Researcher: The target is a hydrophobin from the rust fungus Puccinia striiformis, and the binder is a nanobody.

Target sequence: MQSYNMFAISIVLLIQGKGAYSQSFGCSGNVKDHPFSGCVKHIYRQSKVDIMIAPWDNVVGAYDCSNTQHKKPTCCSNKSDMPATMDNIVWKRNCKEINGADIK

Starting nanobody: QVQLVESGGGLVQPGGSLRLSCAASGFAISNNVMSWVRQAPGEGFEWVSSIFQFGGTNDGDSAKGRFTTSRDDAKNTLYLQMSNLQPEDTGVYYCATKHRDEDGEPVVSWGQGTQVTVSS

This is the structural model for those sequences.
């Protein structure tokens, strides 16, 4: 088994002491009523966010924000929520964390 | 360590069915997007389907209507139920997940693959 793992080109992402976690996500069918996948960047000193449409990774078939300047993934209820700039309050009202929780 | 082990491949006749399994260790599959990817002989990789953290799925064109992706969180195992298999479905099937390495760089972990051969 170990020889297969070494041979299979396993590049492992680990958060120290916590095991691997994924940056990939999906919204449609996964987060209720929030099907639009976005990547968020906070606008320094303005209490606003900028939301871009999340890039699709065609290797694993999922969205991923990791190669953008907008590092935080989010799931939003309206197509017009991205691309857009909005107050933090509007973002928290229209969108969810990718696990479906309210944005704090 | 993230580890993925595919099984359940084999030789079937056209129109047949197979269920593939992917046993995962080193992480909980419910925390990740899990994907099936295949490679036919002499060709590039083709995305087959994904299952998201809360059970939603997305299927590539080759899988729609014929393949169903599911998982068992208690067994930490991903499944691909394939039906109405045709010779063009022949290839090595991999499960995969994208995550970050210790340096924070995005990486994809793959299993060793399981061979599916559809032939009369």
């Amino acid at each position: 088994m170990q020889s297969y793992n070494m041979f299979a080109i396993s590049i492992v992402l680990l958060i120290q002491g916590k095991g691997a976690y994924s940056q990939s996500f999906g919204c449609s069918g996964n987060v209720k009523d929030h099907p639009f996948s976005g990547c968020v960047k906070h606008i320094y000193r303005q209490s606003k966010v900028d939301i871009m449409i999340a890039p699709w990774d065609n290797v694993v078939g999922a969205y991923d924000c990791s190669n953008t300047q907008h590092k935080k993934p989010t799931c939003c209820s309206n197509k017009s929520d991205m691309p857009a700039t909005m107050d933090n309050i509007v973002w928290k009202r229209n969108c969810k964390e990718i696990n479906g929780a309210d944005i704090k | 360590q993230v580890q993925l082990v595919e099984s359940g491949g084999g030789l079937v006749q056209p129109g047949g069915s197979l269920r593939l399994s992917c046993a995962a260790s080193g992480f909980a599959i419910s925390n990740n997007v899990m994907s099936w990817v295949r490679q036919a002989p002499g060709e590039g990789f083709e995305w087959v389907s994904s299952i998201f953290q809360f059970g939603g799925t997305n299927d590539g064109d080759s899988a729609k209507g014929r393949f169903t992706t599911s998982r068992d969180d208690a067994k930490n195992t991903l499944y691909l139920q394939m039906s109405n298999l045709q010779p063009e479905d022949t290839g090595v099937y991999y499960c995969a997940t994208k995550h970050r390495d210790e340096d924070g760089e995005p990486v994809v972990s793959w299993g060793q693959g399981t061979q599916v051969t559809v032939s009369s």

Where does it sit?

Modeller: Mostly on target loops, around Ser24–Val31, Trp56–Asp64 and Ile98–Gly100. Numbering is sequential along each chain, not by antibody convention. The structures are models, so every effect on binding is a prediction.

Researcher: Taking the starting nanobody as the reference, what does Ser50→Phe in CDR2 do?

Modeller: Computed binding goes down sharply. Ser50 hydrogen-bonds to the backbone of the target's Val60 and Gly61. Phenylalanine has no hydroxyl and is probably too bulky here, though the variant's placement is too uncertain to read contacts from.

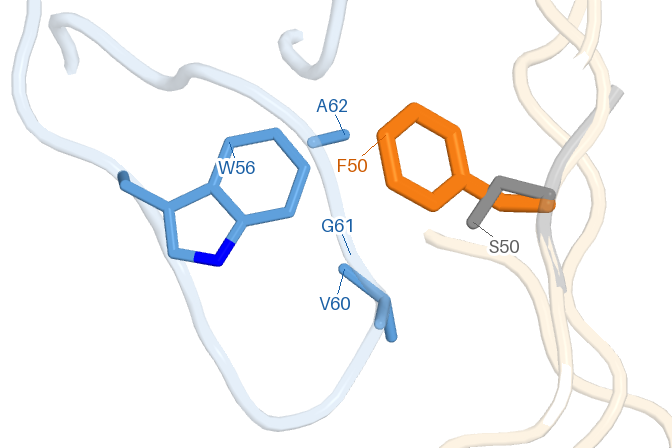
Ser50→Phe laid onto the earlier pose near the target's Val60 and Gly61, with the old side chain gray, the new orange and target residues blue. Only one of the repeated predictions is pictured each time, with dashes for its possible hydrogen bonds; the text follows the consensus of the predictions, so the two can differ.

Researcher: And Asn32→Asp in CDR1?

Modeller: It is about level by the score. Asn32 rests against the target's Ser22, while aspartate finds no lasting partner. The binder shifts and its Phe54 reaches the target's Ile98. The Ser22 contact seems dispensable.

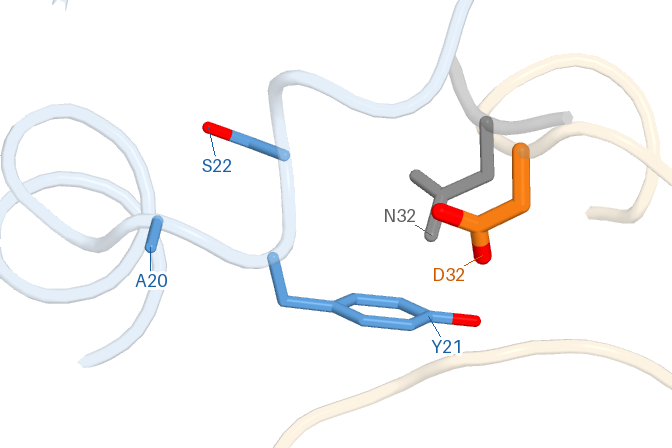
Asn32→Asp near the target's Ala20, Tyr21 and Ser22.

Researcher: What about Gly104→Ala in CDR3?

Modeller: Predicted binding is essentially unchanged. Neither residue keeps contact with the target, so the added methyl has little to act on, although a shift brings the binder's Phe27 against the target's Ala20.

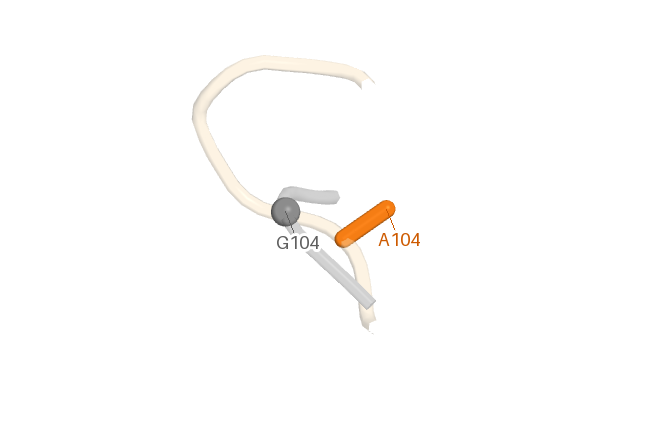
Gly104→Ala, with the old binder laid onto the new pose and no target residue close enough to draw.

Researcher: How does Asn32→Tyr + Phe54→Leu fare?

Modeller: It is predicted to bind much more tightly and becomes the reference. Tyr32 only grazes the target's Gln23. In CDR2, Phe54 lay against the target's Asn99; Leu54 keeps that contact, adds Asn30 and Val31, and makes a backbone hydrogen bond to Asn30. The smaller, flexible side chain may let the loop settle closer, but this step cannot divide the credit between the replacements.

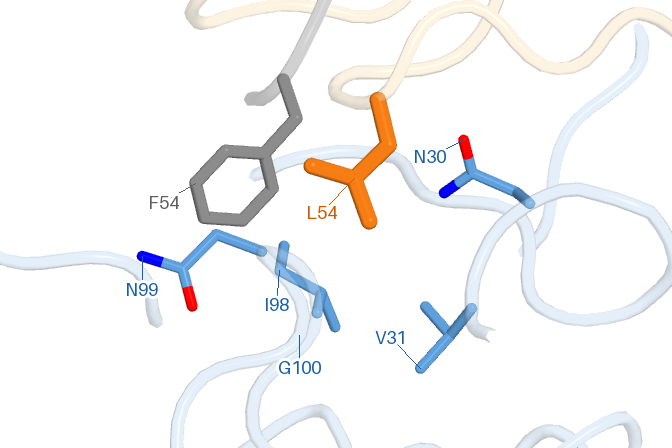
Phe54→Leu near the target's Asn30, Val31 and Asn99.

Researcher: What happens with Val33→Phe + Asp103→Glu?

Modeller: The pair underperforms heavily in silico. Val33, in CDR1, nestles against the target's Ser24, Phe25 and Ala62; phenylalanine trades Phe25 for Val60 as the binder moves. Position 103 in CDR3 has no stable contact either way. Crowding by the ring is plausible, though neither replacement is isolated.

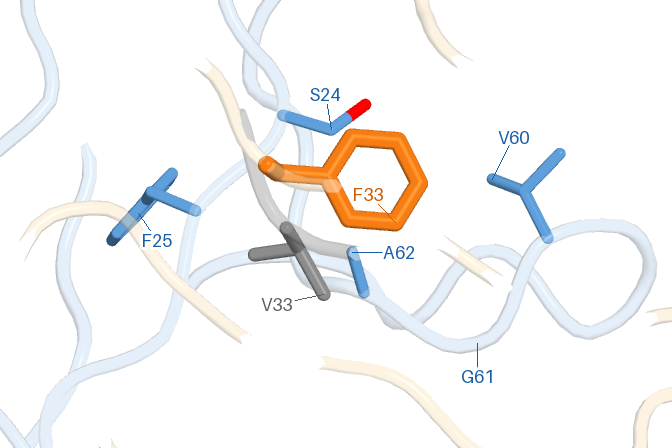
Val33→Phe among the target's Ser24, Phe25, Val60 and Ala62.

Researcher: And Val33→Asp?

Modeller: That is computed to be strongly unfavorable. Aspartate hydrogen-bonds to the target's Ser24 and Phe25 backbone but leaves Ala62. The binder's Phe52 also loses Ala62, and its Gln53 loses a bond to the Ser24 backbone. The new bonds probably cannot repay the cost of putting a charge where a compact nonpolar group fits.

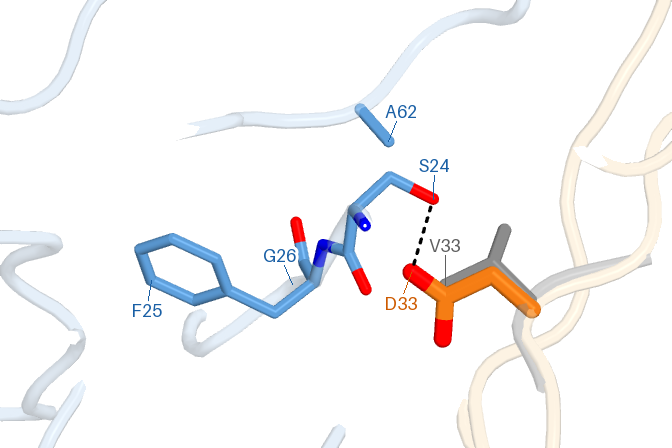
Val33→Asp near the target's Ser24, Phe25 and Ala62, with the old binder laid onto the new pose.

Researcher: What does Ser50→Gln + Phe52→Tyr give?

Modeller: It is far inferior by the score, with no reliable placement. In the reference, Ser50 bonds to the target's backbone, and Phe52, also in CDR2, lies against its Phe25, Gly26, Asn30 and Ala62. A second larger residue at 50 suggests a shortage of room, but the tyrosine's share is unknown from this step.

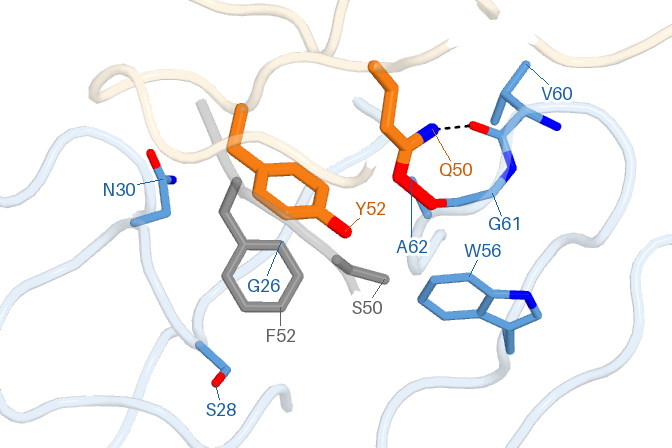
Ser50→Gln + Phe52→Tyr near the target's Gly26, Asn30, Val60 and Gly61.

Researcher: How about Leu54→Ile?

Modeller: Computed binding goes down. Isoleucine still touches the target's Asn30 and Asn99, but loses Val31 and the backbone bond to Asn30. It branches closer to the main chain than leucine, which may hinder the loop's approach.

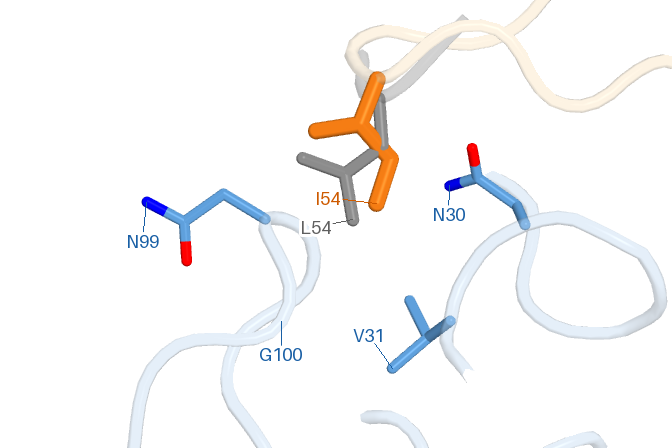
Leu54→Ile beside the target's Asn30, Val31 and Asn99.

Researcher: And Leu54→Tyr?

Modeller: This variant is predicted to bind more weakly. Of leucine's target partners, tyrosine keeps only Asn99, much like the original phenylalanine. The binder's Arg100 gains the target's Gln23, evidently without compensating. A ring seems to fit poorly beside Asn30 and Val31.

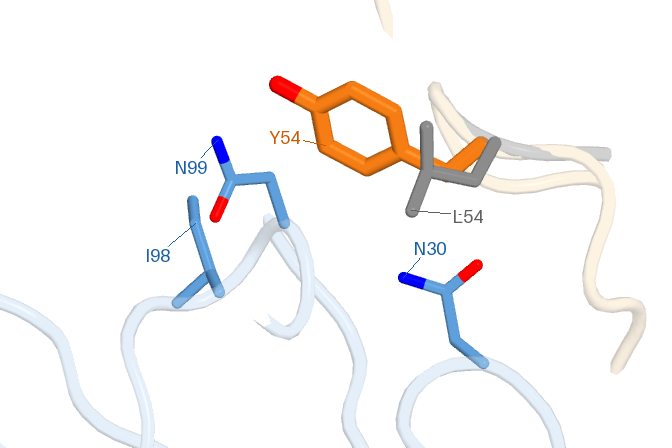
Leu54→Tyr near the target's Asn30, Ile98 and Asn99, with the old binder laid onto the new pose.

Researcher: What comes of Glu105→Met in CDR3?

Modeller: It roughly matches the reference in silico. Neither side chain holds on to the target. The binder's Arg100 and Pro106 come to touch the target's Tyr21, with no clear benefit.

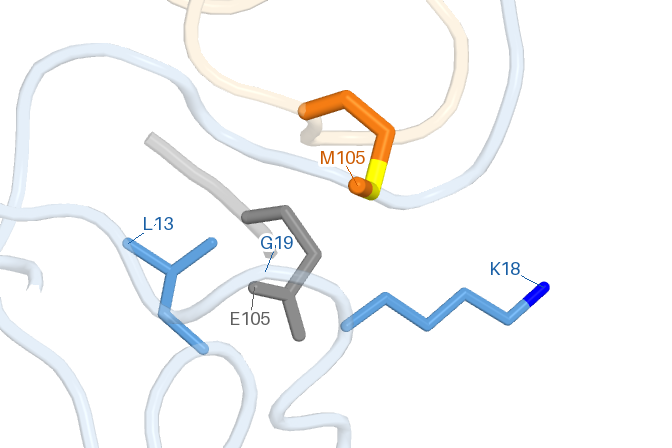
Glu105→Met with the target's Leu13, Lys18 and Gly19.

Researcher: And Ser35→Ala + Leu54→Ile?

Modeller: The combination is computed to be unfavorable. In CDR1, Ala35 still touches the target's Val60 but lacks serine's hydrogen bond to its backbone. Ile54 again gives up Val31 and the Asn30 bond, while the binder's Val108 slides from Val60 to Val59. Isoleucine alone already sets the design back, so alanine's cost is unclear.

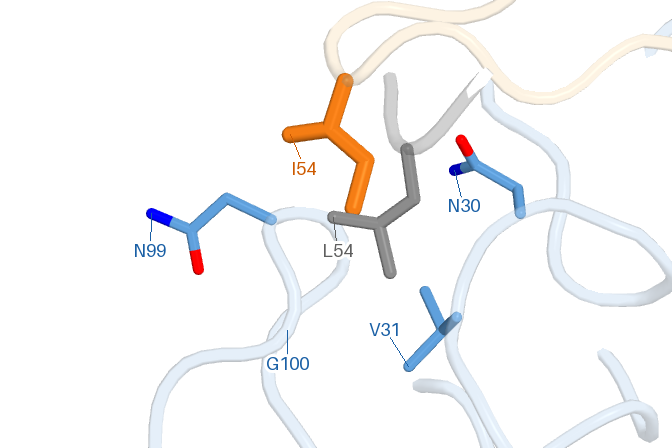
Leu54→Ile in the double variant, near the target's Asn30, Val31 and Asn99.

Researcher: What about Phe52→Tyr alone?

Modeller: It outperforms the reference in silico and takes its place. The ring keeps the target's Phe25, Gly26, Asn30 and Ala62, and gains a hydrogen bond to the Gly61 backbone, presumably through the added hydroxyl. This points to Gln50 as the trouble in the earlier pairing.

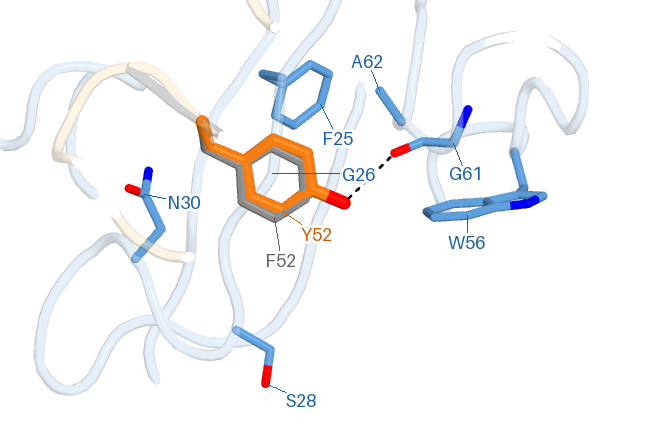
Phe52→Tyr among the target's Phe25, Gly26, Asn30, Gly61 and Ala62.

Researcher: How does Ser35→Tyr do?

Modeller: Computed binding falls steeply. Tyrosine touches the target's Val60 without bonding to its backbone. The binder's Val33 loses Ala62, its Ser50 loses the Gly61 bond, and its framework Trp47 moves from Trp56 to Val59. The large ring probably pushes its neighbours out of position.

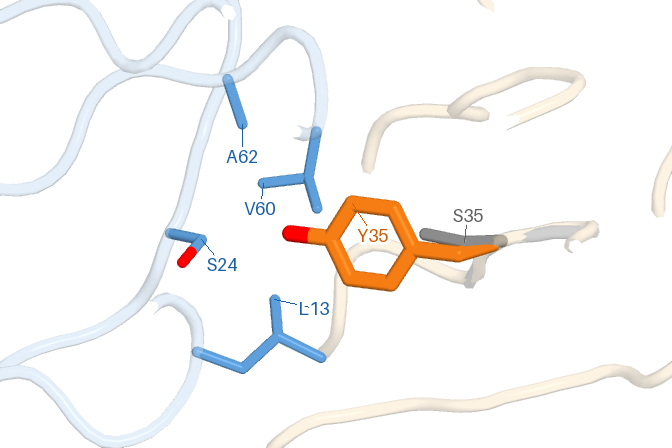
Ser35→Tyr near the target's Ser24, Val60 and Ala62, with the old binder laid onto the new pose.

Researcher: And Tyr52→Asp + Gly55→Arg, both in CDR2?

Modeller: Predicted binding is much weaker. Asp52 bonds to the target's Ser28 but keeps only Gly26 of the ring's partners, and Arg55 has no lasting contact. The backbone bonds from the binder's Gly55 and Gly56 to Asn30 vanish, as does Ser50's bond to Val60, while Gln53 switches partners. Losing either the ring or glycine's flexibility could be responsible.

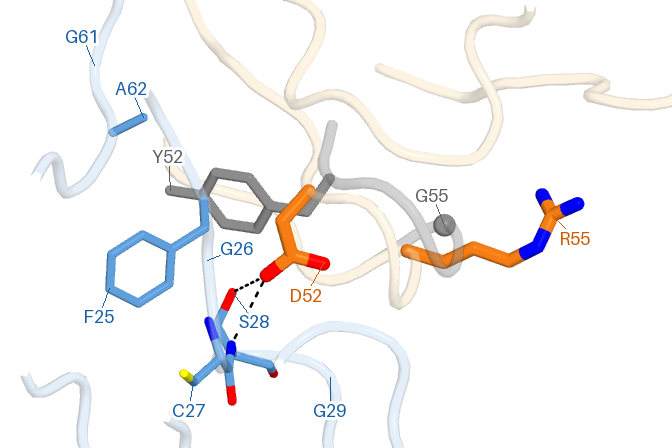
Tyr52→Asp + Gly55→Arg near the target's Phe25, Gly26, Ser28 and Gly61.

Researcher: What does Tyr52→Leu do?

Modeller: It is inferior by the score. Leucine retains the target's Gly26 and Asn30 but loses Phe25, Ala62 and the Gly61 bond. The binder's Asn58 picks up Trp56 and a bond to Gly61, apparently not enough. A nonpolar side chain seems to need the ring's reach here.

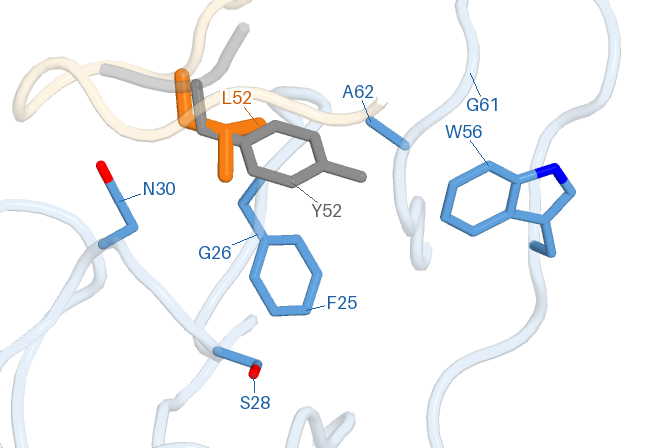
Tyr52→Leu among the target's Phe25, Gly26, Asn30 and Ala62.

Researcher: And Val108→Pro in CDR3?

Modeller: Computed binding drops a long way. Valine leans on the target's Val60, and proline loses that contact. The binder's Gly55 also loses its Asn30 bond and Lys98 its packing against Asp64, despite a new bond from Arg100 to the Ser22 backbone. Proline's constrained backbone may reshape CDR3 and shift the whole binder.

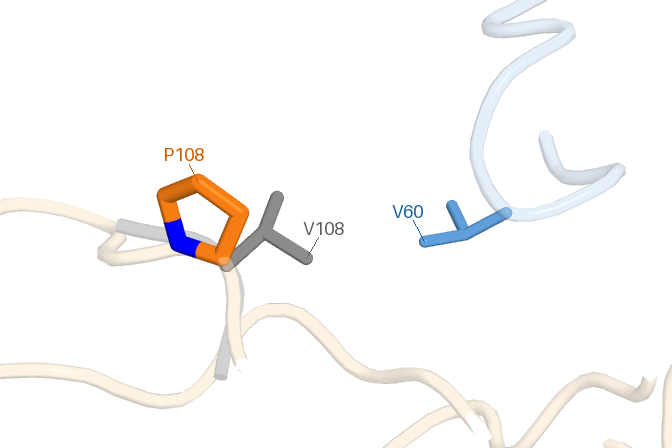
Val108→Pro beside the target's Val60.

Researcher: Which design is best overall?

Modeller: The one carrying Asn32→Tyr + Phe52→Tyr + Phe54→Leu. It is predicted to bind far more tightly than the start, with moderate confidence in the interface.

Final nanobody: QVQLVESGGGLVQPGGSLRLSCAASGFAISNYVMSWVRQAPGEGFEWVSSIYQLGGTNDGDSAKGRFTTSRDDAKNTLYLQMSNLQPEDTGVYYCATKHRDEDGEPVVSWGQGTQVTVSS

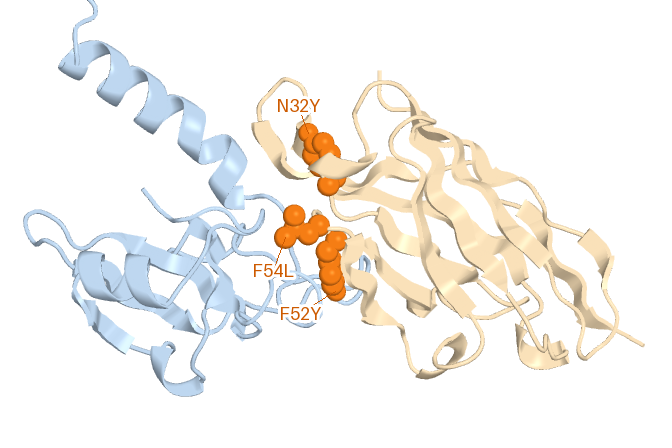
The final complex, with the target pale blue, the binder pale orange and side chains that differ from the start as orange spheres.

Researcher: So what does this target want from a binder?

Modeller: The predictions favor close-fitting side chains that bond to its loop backbone. That means small serines at binder positions 35 and 50, facing the target's Val60 and Gly61, and a compact nonpolar valine at 33. Position 52 does best with tyrosine, which combines ring packing with a hydrogen bond. Leucine at 54 meets the target's Asn30 and Val31, with the binder's Gly55 and Gly56 also bonding to Asn30.

Val108 covers the target's Val60. The binder's Trp47 and Trp110 add packing, and its Lys98 forms salt bridges with the target's Asp57 and Asp64, though no step replaces these residues. Binder positions 32, 104 and 105 appear tolerant. The predictions argue against bulk at 35 or 50, charge and probably bulk at 33, losing the ring at 52, isoleucine or tyrosine at 54, and proline at 108.